A Minibinder Against an Archaeal Flavodoxin-Like Protein

The surface this binder covers is made of loops and short stretches of helix, with hydrophobic side chains lying among polar and charged ones. It belongs to a flavodoxin-like domain-containing protein from a Candidatus Diapherotrites archaeon. The binder is a 65-residue minibinder with three helices. All structures and outcomes here come from computed models of the interface, and none has been measured.

Target sequence: MKKVLIAYYSFGETKSVADRINKILEKEMSSQIFLIEDKKNYSIKDQFKKEKELELKNPVPSMKEIDYLFIGSPIVSFSSAPIVNVFLKNLNQKELSNKKIFLFATGIGLPGNTIKKMRGILSMNGIDVEKDRVFSSIFRFDEKKLKEVDEFIKETIKK

Starting binder: MTFREHVALIIAYYEVTDPEVTTPESYARAYIREEAAGNDPDPEILRRLYDAVLENVRAILAERA

In silico complex, binder last:
């Protein structure tokens, strides 16, 4: 049985996507959620101000038993959340070299450079991303975007 | 998150990264510059975003005064 880890930070919308991914995958796989949180529980505004001081509340779990890793972030000011960037920087390339890694992001503006930033951080550590998807709609999160999660999973898991 | 909260995060971002961005117009211009980069968006969408960001920055800064 394949094992999946879904790691995310969220204001609410990213959680909705992560929960739907989990619900779909748990039918066929062992699926687990890891909440990306900073130790001090800073607001996103304070994360910008204190980025160099950010520490994960919970350490990155071992990836040795994981087959698929999903990593999600809200789009905040054209980029991934600073605490997500900390999570990405702490991933162990040796544990992930033969794993499939997927990125997702949610937002209420244009897609921006969030995925590019996340891929860039991973690439600096030699970690490749299999596929990614932005779930975004202008001005407010459209709940109809959650139906697109089914497409994303079909494209990533089902061959 | 609401669009006003989205704009509040943009203000916080530029307060950290580019303190020369201080007026509602400069925030809206900087936002559009970043949103247009690498996305090739519809000009009408950009105009609506510019106006919406401008209006929300004005409201947020007025509340702080």
């Amino acid at each position: 049985m394949k094992k999946v880890l879904i790691a995310y930070y969220s204001f609410g919308e990213t959680k909705s996507v992560a929960d739907r991914i989990n619900k779909i995958l748990e039918k066929e796989m062992s699926s687990q959620i890891f909440l990306i949180e900073d130790k001090k529980n800073y607001s996103i505004k304070d994360q910008f101000k204190k980025e160099k001081e950010l520490e994960l509340k919970n350490p990155v779990p071992s990836m040795k038993e994981i087959d698929y890793l999903f990593i999600g972030s809200p789009i905040v000011s054209f980029s991934s959340a600073p605490i997500v960037n900390v999570f990405l920087k702490n991933l162990n390339q040796k544990e992930l070299s033969n794993k499939k890694i997927f990125l997702f992001a949610t937002g209420i503006g244009l897609p921006g450079n969030t995925i590019k930033k996340m891929r860039g951080i991973l690439s600096m550590n030699g970690i490749d991303v299999e596929k990614d998807r932005v779930f975004s709609s202008i001005f407010r999160f459209d709940e109809k975007k959650l139906k697109e999660v089914d497409e994303f999973i079909k494209e990533t898991i089902k061959k | 998150m609401t669009f006003r909260e989205h704009v509040a995060l943009i203000i916080a971002y530029y307060e950290v990264t580019d303190p020369e961005v201080t007026t509602p117009e400069s925030y809206a211009r900087a936002y559009i510059r970043e949103e247009a980069a690498g996305n090739d968006p519809d000009p009408e969408i950009l105009r609506r975003l510019y106006d919406a960001v401008l209006e929300n920055v004005r409201a947020i800064l007025a509340e702080r005064a």

Each round mutates the best design so far and is compared with it. All mutations are in the binder.

Round 1. Does E35W leave the binder binding the target better or worse? Worse, by prediction. Glu35, in the binder's second helix, lies against target Phe78 and Leu110 and hydrogen-bonds to the Leu110 backbone. With tryptophan there, the model cannot place the binder reliably. The neighbors are hydrophobic, but a rigid double ring may be too large to fit between them. The starting design stays.

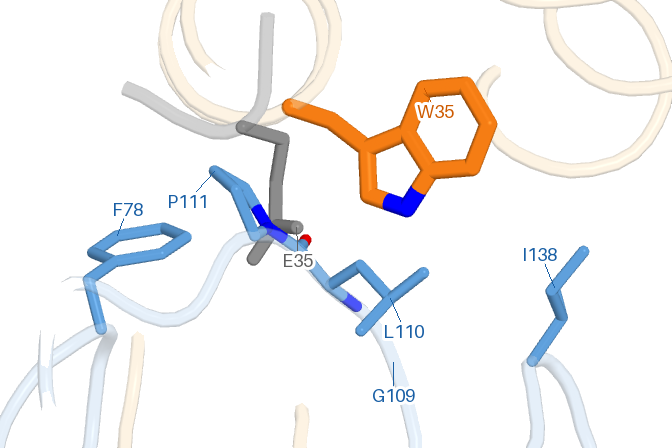
E35W near target Phe78 and Leu110, with the old side chain in gray, the new one in orange and target residues in blue. In every panel, a dashed line is a polar contact in that particular model; the text follows the consensus of the predictions, so the two can differ.

Round 2. How does I10Q affect affinity for the target? Predicted affinity decreases. Ile10, in the first helix, rests against target Ser77 and Phe78, whereas the glutamine variant has no dependable docked arrangement. A polar amide is probably a poor substitute for a branched hydrocarbon beside an aromatic ring. Ile10 is kept.

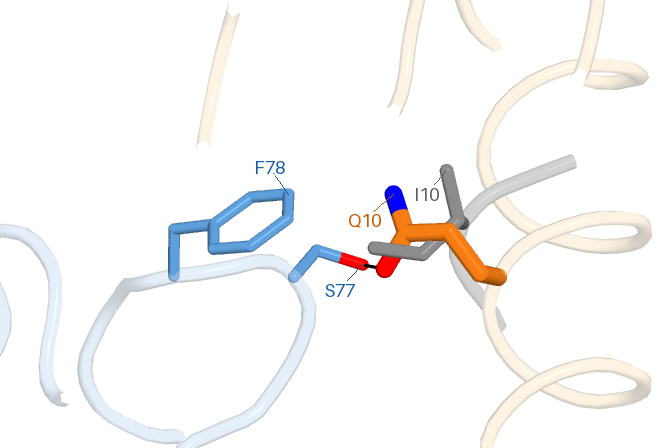
I10Q beside target Ser77 and Phe78.

Round 3. Does the E35T variant lose affinity for the target? No, predicted affinity is about the same. Threonine still touches target Phe78 and Leu110 but gives up the hydrogen bond, while binder Ile45 picks up a contact with target Ile138. That bond therefore looks dispensable, which supports size as the trouble with tryptophan. The mutation is not carried forward.

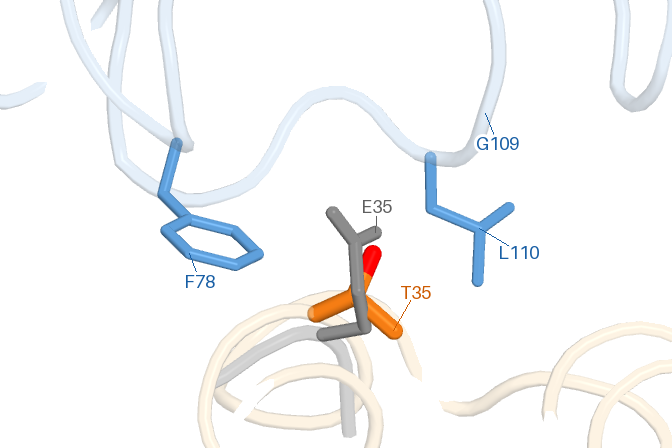
E35T with target Phe78, Gly109 and Leu110.

Round 4. Is Y13F worth synthesizing if the goal is tighter binding? Probably not, as modelled binding looks unchanged. Tyr13, in the first helix, touches target Phe48, Ser77 and Phe78. Phenylalanine, lacking the hydroxyl, keeps only Phe48 and Ser77. Gains elsewhere may compensate: binder Asn39 meets target Leu110 and hydrogen-bonds to the Gly112 backbone, and binder Ile45 meets target Ile138. Tyr13 stays.

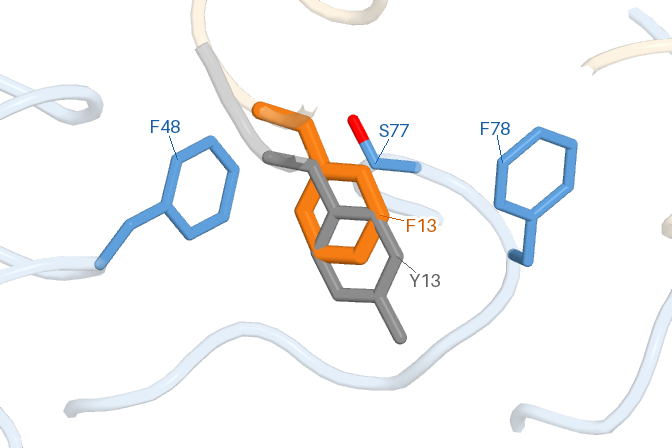
Y13F among target Phe48, Ser77 and Phe78.

Round 5. Is binding better or worse with G38L? It is predicted to be better. Gly38, in the second helix, has no side chain and no lasting target contact, while leucine reaches target Phe78 and Gly112, probably filling an empty hydrophobic space. Binder His6 also gains a hydrogen bond to the target's Ile108 backbone, and binder Glu15 and Val16 meet target Lys45, although Glu35 loses its hydrogen bond. This becomes the best design so far.

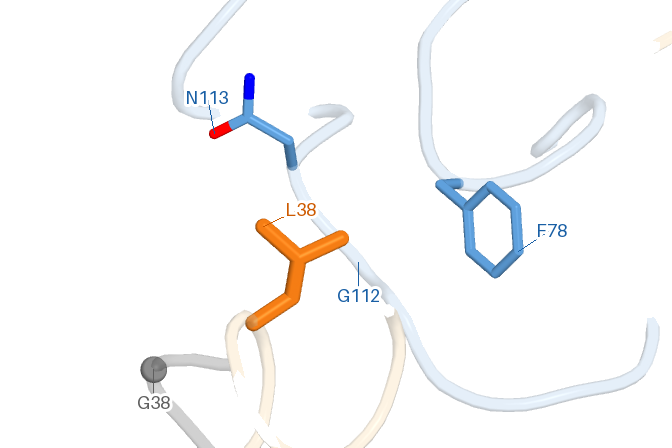
G38L near target Phe78, Gly112 and Asn113, with the two binders superimposed.

Round 6. What effect does E15Y+Y31L+L38I have on affinity? Predicted affinity falls sharply, and the binder's placement becomes uncertain. Beforehand, Glu15 in the first helix forms a salt bridge with target Lys45, and Tyr31 and Leu38 in the second both touch target Phe78. The mutations remove a charge, remove a ring and move a branch closer to the backbone. Any of these could matter, and the variant is dropped.

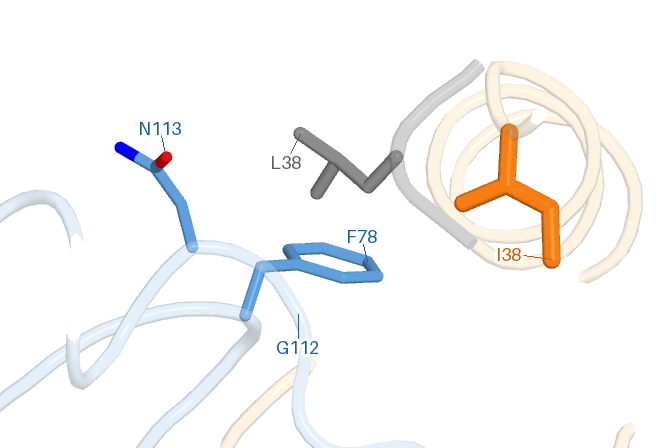
L38I near target Phe78, Gly112 and Asn113, with the two binders superimposed.

Round 7. Does N39S cost the binder affinity? No, computed affinity is roughly preserved. Asn39, at the end of the second helix, now touches target Leu110 and hydrogen-bonds to the Gly112 backbone. The shorter serine loses the bond and only grazes Leu110, so these contacts seem to contribute little. Asn39 remains.

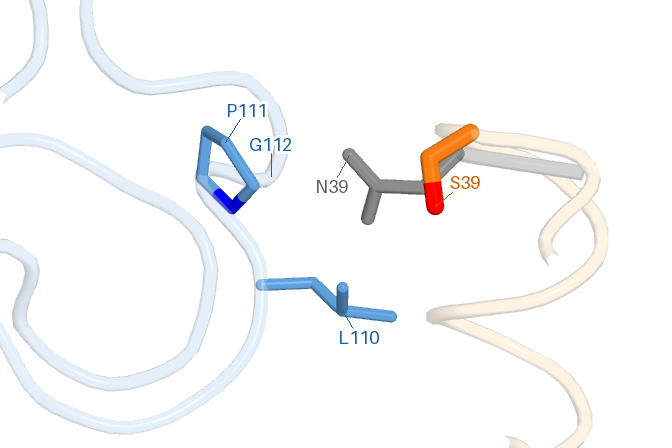
N39S beside target Leu110, Pro111 and Gly112.

Round 8. Would H6F be worth making for tighter binding? Yes, it is likely worth it, since predicted binding improves. His6, in the first helix, touches target Ile108 and hydrogen-bonds to its backbone. Phenylalanine cannot make that bond but covers both Ile108 and Gly109, and a nonpolar ring plausibly suits this hydrophobic stretch of loop. Elsewhere, binder Glu35 replaces Asn39 as hydrogen-bond partner of the target's Gly112 backbone, Asn39 shifts from target Leu110 to Pro111, and binder Leu9 loses its backbone hydrogen bond to target Ser77. H6F is carried forward alongside G38L.

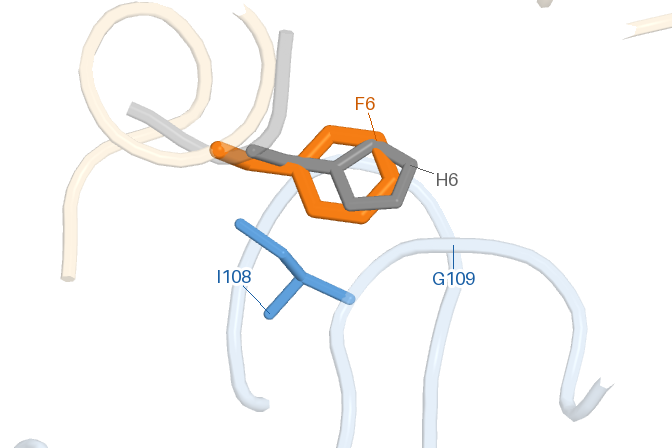
H6F against target Ile108 and Gly109.

Round 9. Does the A12R+Y14F+E34M variant bind better or worse? Far worse in the prediction, which finds no trustworthy arrangement for the complex. In the best design so far, Ala12 in the first helix sits against target Lys45, while Tyr14 and the second helix's Glu34 touch target Phe78. Arginine beside a lysine could bring crowding and charge repulsion, but this round cannot separate the three mutations. None is kept.

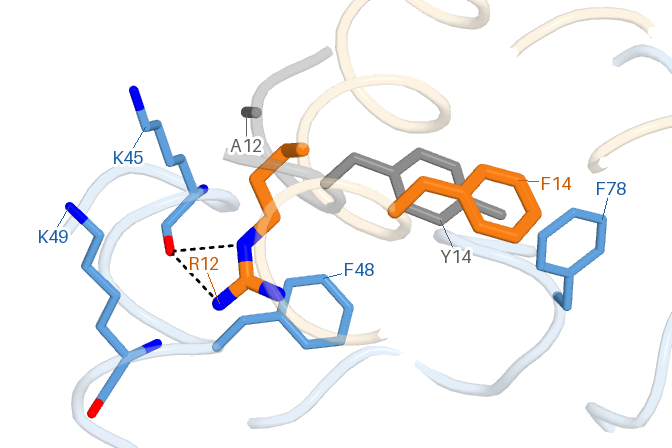
A12R and Y14F with target Lys45, Phe48, Lys49 and Phe78.

Round 10. What does V16I do to affinity? Modelled affinity decreases. Val16, in the first helix, nestles against target Lys45, Phe48 and Lys49, whereas isoleucine retains only Lys49. Binder Leu9, Tyr13 and Glu15 also lose contact with target Phe11, Phe48 and Lys45, respectively. One extra carbon may be enough to prop the helix away from a snug site. Val16 stays.

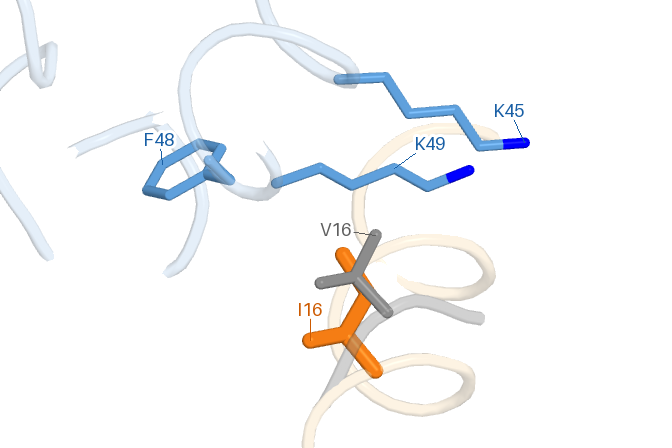
V16I beside target Lys45, Phe48 and Lys49.

Round 11. Does the Y13V+E15F+E35F variant lose affinity? Yes, the predicted loss is large, and the model no longer settles on a binding position. The mutations take away the ring that touches target Phe48, Ser77 and Phe78, remove the charge paired with target Lys45, and put a ring between target Phe78 and Leu110. That last change recalls E35W, though the blame cannot be pinned on it. The variant is set aside.

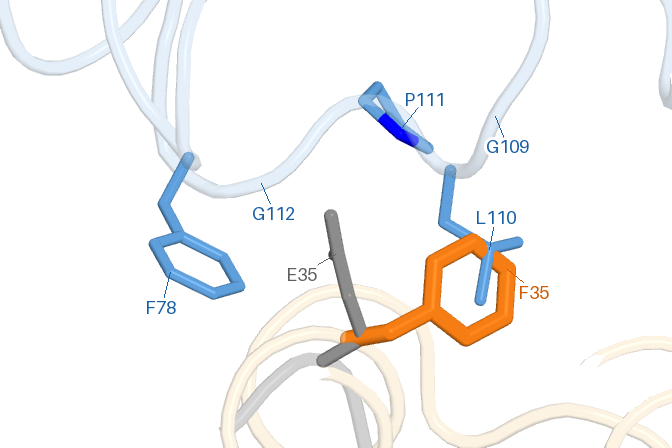
E35F near target Phe78, Leu110 and Gly112, with the two binders superimposed.

Round 12. Is A37R+V57A+A59R worth synthesizing in pursuit of tighter binding? Likely yes, because it is predicted to bind better. Position 37 in the second helix and positions 57 and 59 in the third make no persistent target contact before or after. Elsewhere, two hydrogen bonds return, from the binder's Leu9 backbone to target Ser77 and from binder Asn39 to the target's Gly112 backbone. The effect may be indirect, through the binder's fold or seating, and no single mutation can take the credit. All three are carried forward.

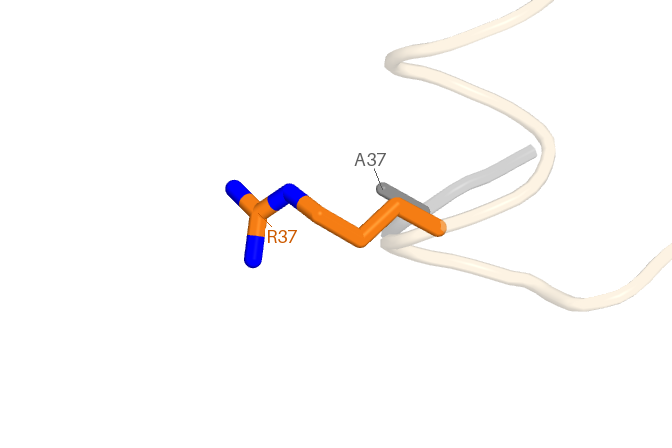
A37R, with no target residue close enough to be drawn.

Round 13. With E34M on its own, does the binder hold the target more tightly or less? Much less tightly, according to the model. Glu34, in the second helix, touches target Phe78, and so does the methionine replacing it, so the contacts do not explain the drop. The result suggests that E34M could have contributed to the loss in round 9, and that adding hydrophobicity near Phe78 does not always help. Glu34 is retained.

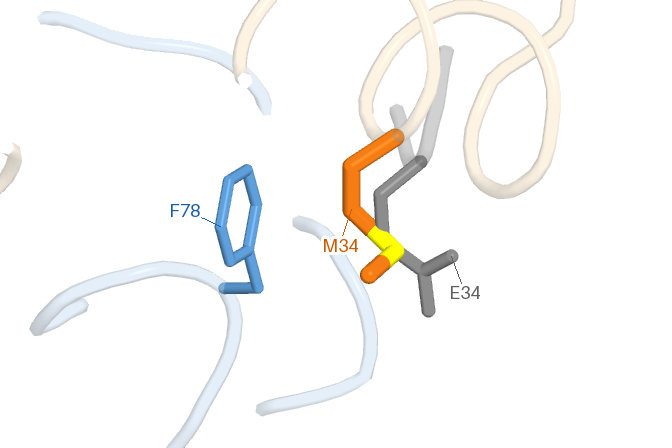
E34M next to target Phe78.

Round 14. How does affinity respond to R48Q? It is expected to decrease. Arg48, in the binder's third helix, lies against target Phe139, and glutamine still touches that residue. Arginine's long chain and flat, positively charged tip can both interact favorably with an aromatic ring, which a shorter, neutral side chain may do less well. Arg48 stays.

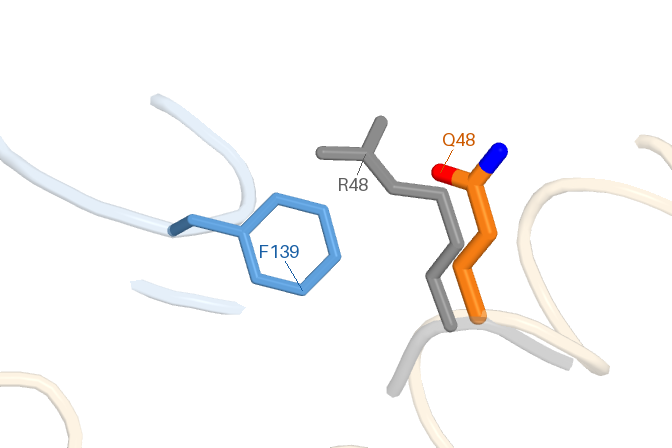
R48Q against target Phe139.

Round 15. Is affinity lost with R48G? Yes, predicted affinity falls. Where arginine lies against target Phe139, glycine makes only faint contact, and it also tends to destabilize helices. Since glutamine keeps the contact and still fares worse, arginine's length or charge is the likelier common explanation. This mutation is also left behind.

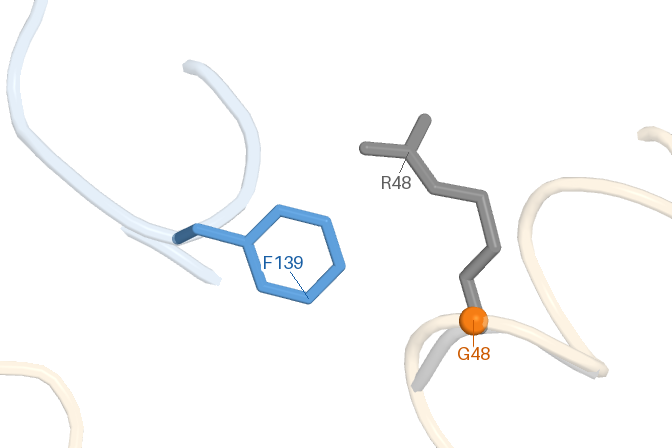
R48G beside target Phe139.

Round 16. Would M1Y+T2M+Y13I be worth making for tighter binding? No, it is predicted to bind far worse, with no reliable placement on the target. Met1, in the binder's opening loop, touches target Phe11 and Ile108, and its backbone hydrogen-bonds to target Glu13. Binder Thr2 only brushes Ile108. As in round 11, binder Tyr13 loses its ring beside target Phe48, but the accompanying mutations again leave the cause open. The variant is dropped.

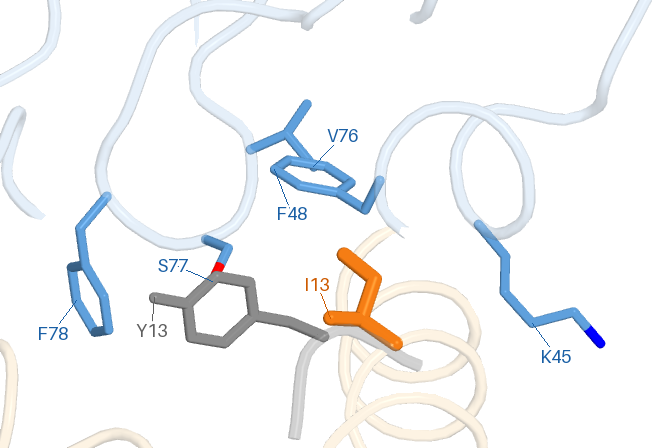
Y13I near target Phe48, Ser77 and Phe78.

Round 17. Is the binder better or worse off with Y31M+E35Y+L46V? Its predicted binding is far worse, and its docking is uncertain. Beforehand, binder Tyr31 and Glu35 both touch target Phe78 and hydrogen-bond to the target backbone, at Leu110 and Gly112 respectively. Leu46, in the third helix, just skims target Leu110. Methionine lacks tyrosine's ring and hydroxyl, and position 35 again receives a bulky ring, so either could contribute. None of the three is adopted.

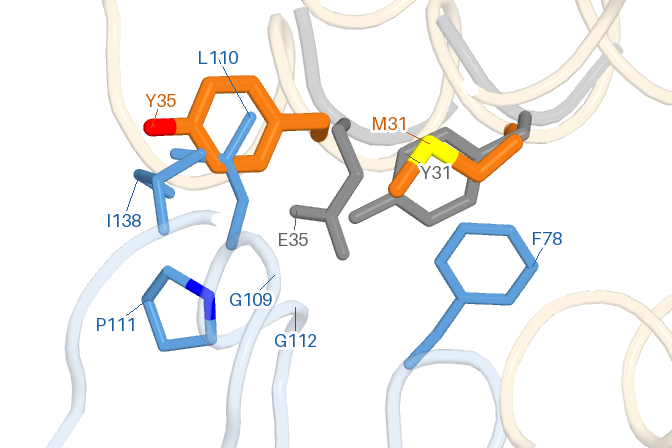
E35Y and Y31M near target Phe78, Leu110 and Gly112, with the two binders superimposed.

Round 18. What is the effect of F6K on affinity? Computed affinity drops steeply. Binder Phe6 covers target Ile108 and Gly109, while the lysine variant yields no convincing complex. Pressing a flexible, charged side chain against this nonpolar patch is probably costly, consistent with phenylalanine outperforming the more polar histidine. Phe6 stays.

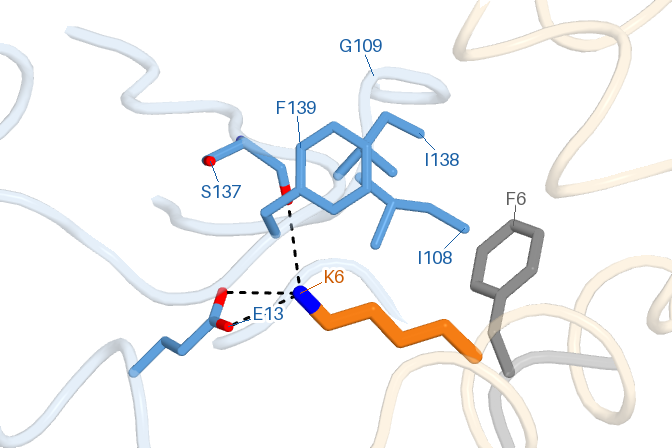
F6K near target Ile108, Gly109 and Phe139.

The best design overall is the one from round 12, carrying H6F+A37R+G38L+V57A+A59R. It is predicted to bind far better than the starting binder, and its interface is modelled with confidence.

Final binder: MTFREFVALIIAYYEVTDPEVTTPESYARAYIREEARLNDPDPEILRRLYDAVLENARRILAERA

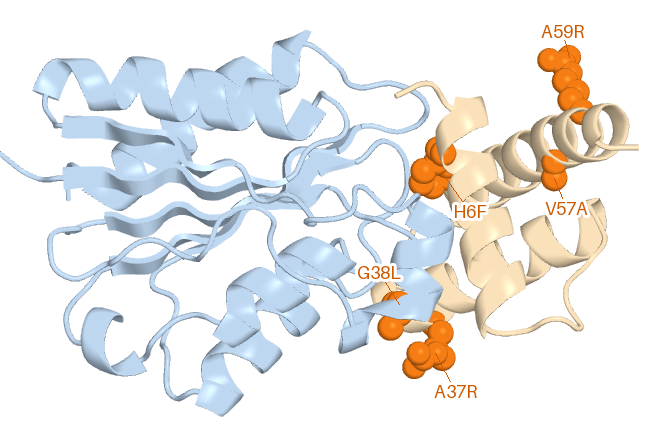
The whole final complex, with the target in pale blue, the binder in pale orange and side chains that differ from the start as orange spheres.

For this target, the predictions favor well-fitted hydrophobic cover on the loops around its Phe78 and Ile108. On the binder, that means phenylalanine at position 6 over target Ile108 and Gly109, and leucine at 38 reaching target Phe78, Gly112 and Asn113. They favor keeping isoleucine rather than glutamine at 10, the compact valine at 16, glutamate at 34 and arginine at 48 against target Phe139. Position 13 accepts tyrosine or phenylalanine, 35 glutamate or threonine, and 39 asparagine or serine. Binder Met1, Tyr31 and the Glu15 salt bridge to target Lys45 also belong to the interface, though their individual value is untested, as is that of each mutation at 37, 57 and 59.

The predictions argue against lysine at binder position 6, extra bulk at 16, methionine at 34, shortening the side chain at 48, and tryptophan at 35, probably along with other aromatic rings there. Several hydrogen bonds to the target backbone appear expendable, while a larger hydrophobic side chain seems to help only where there is room for it.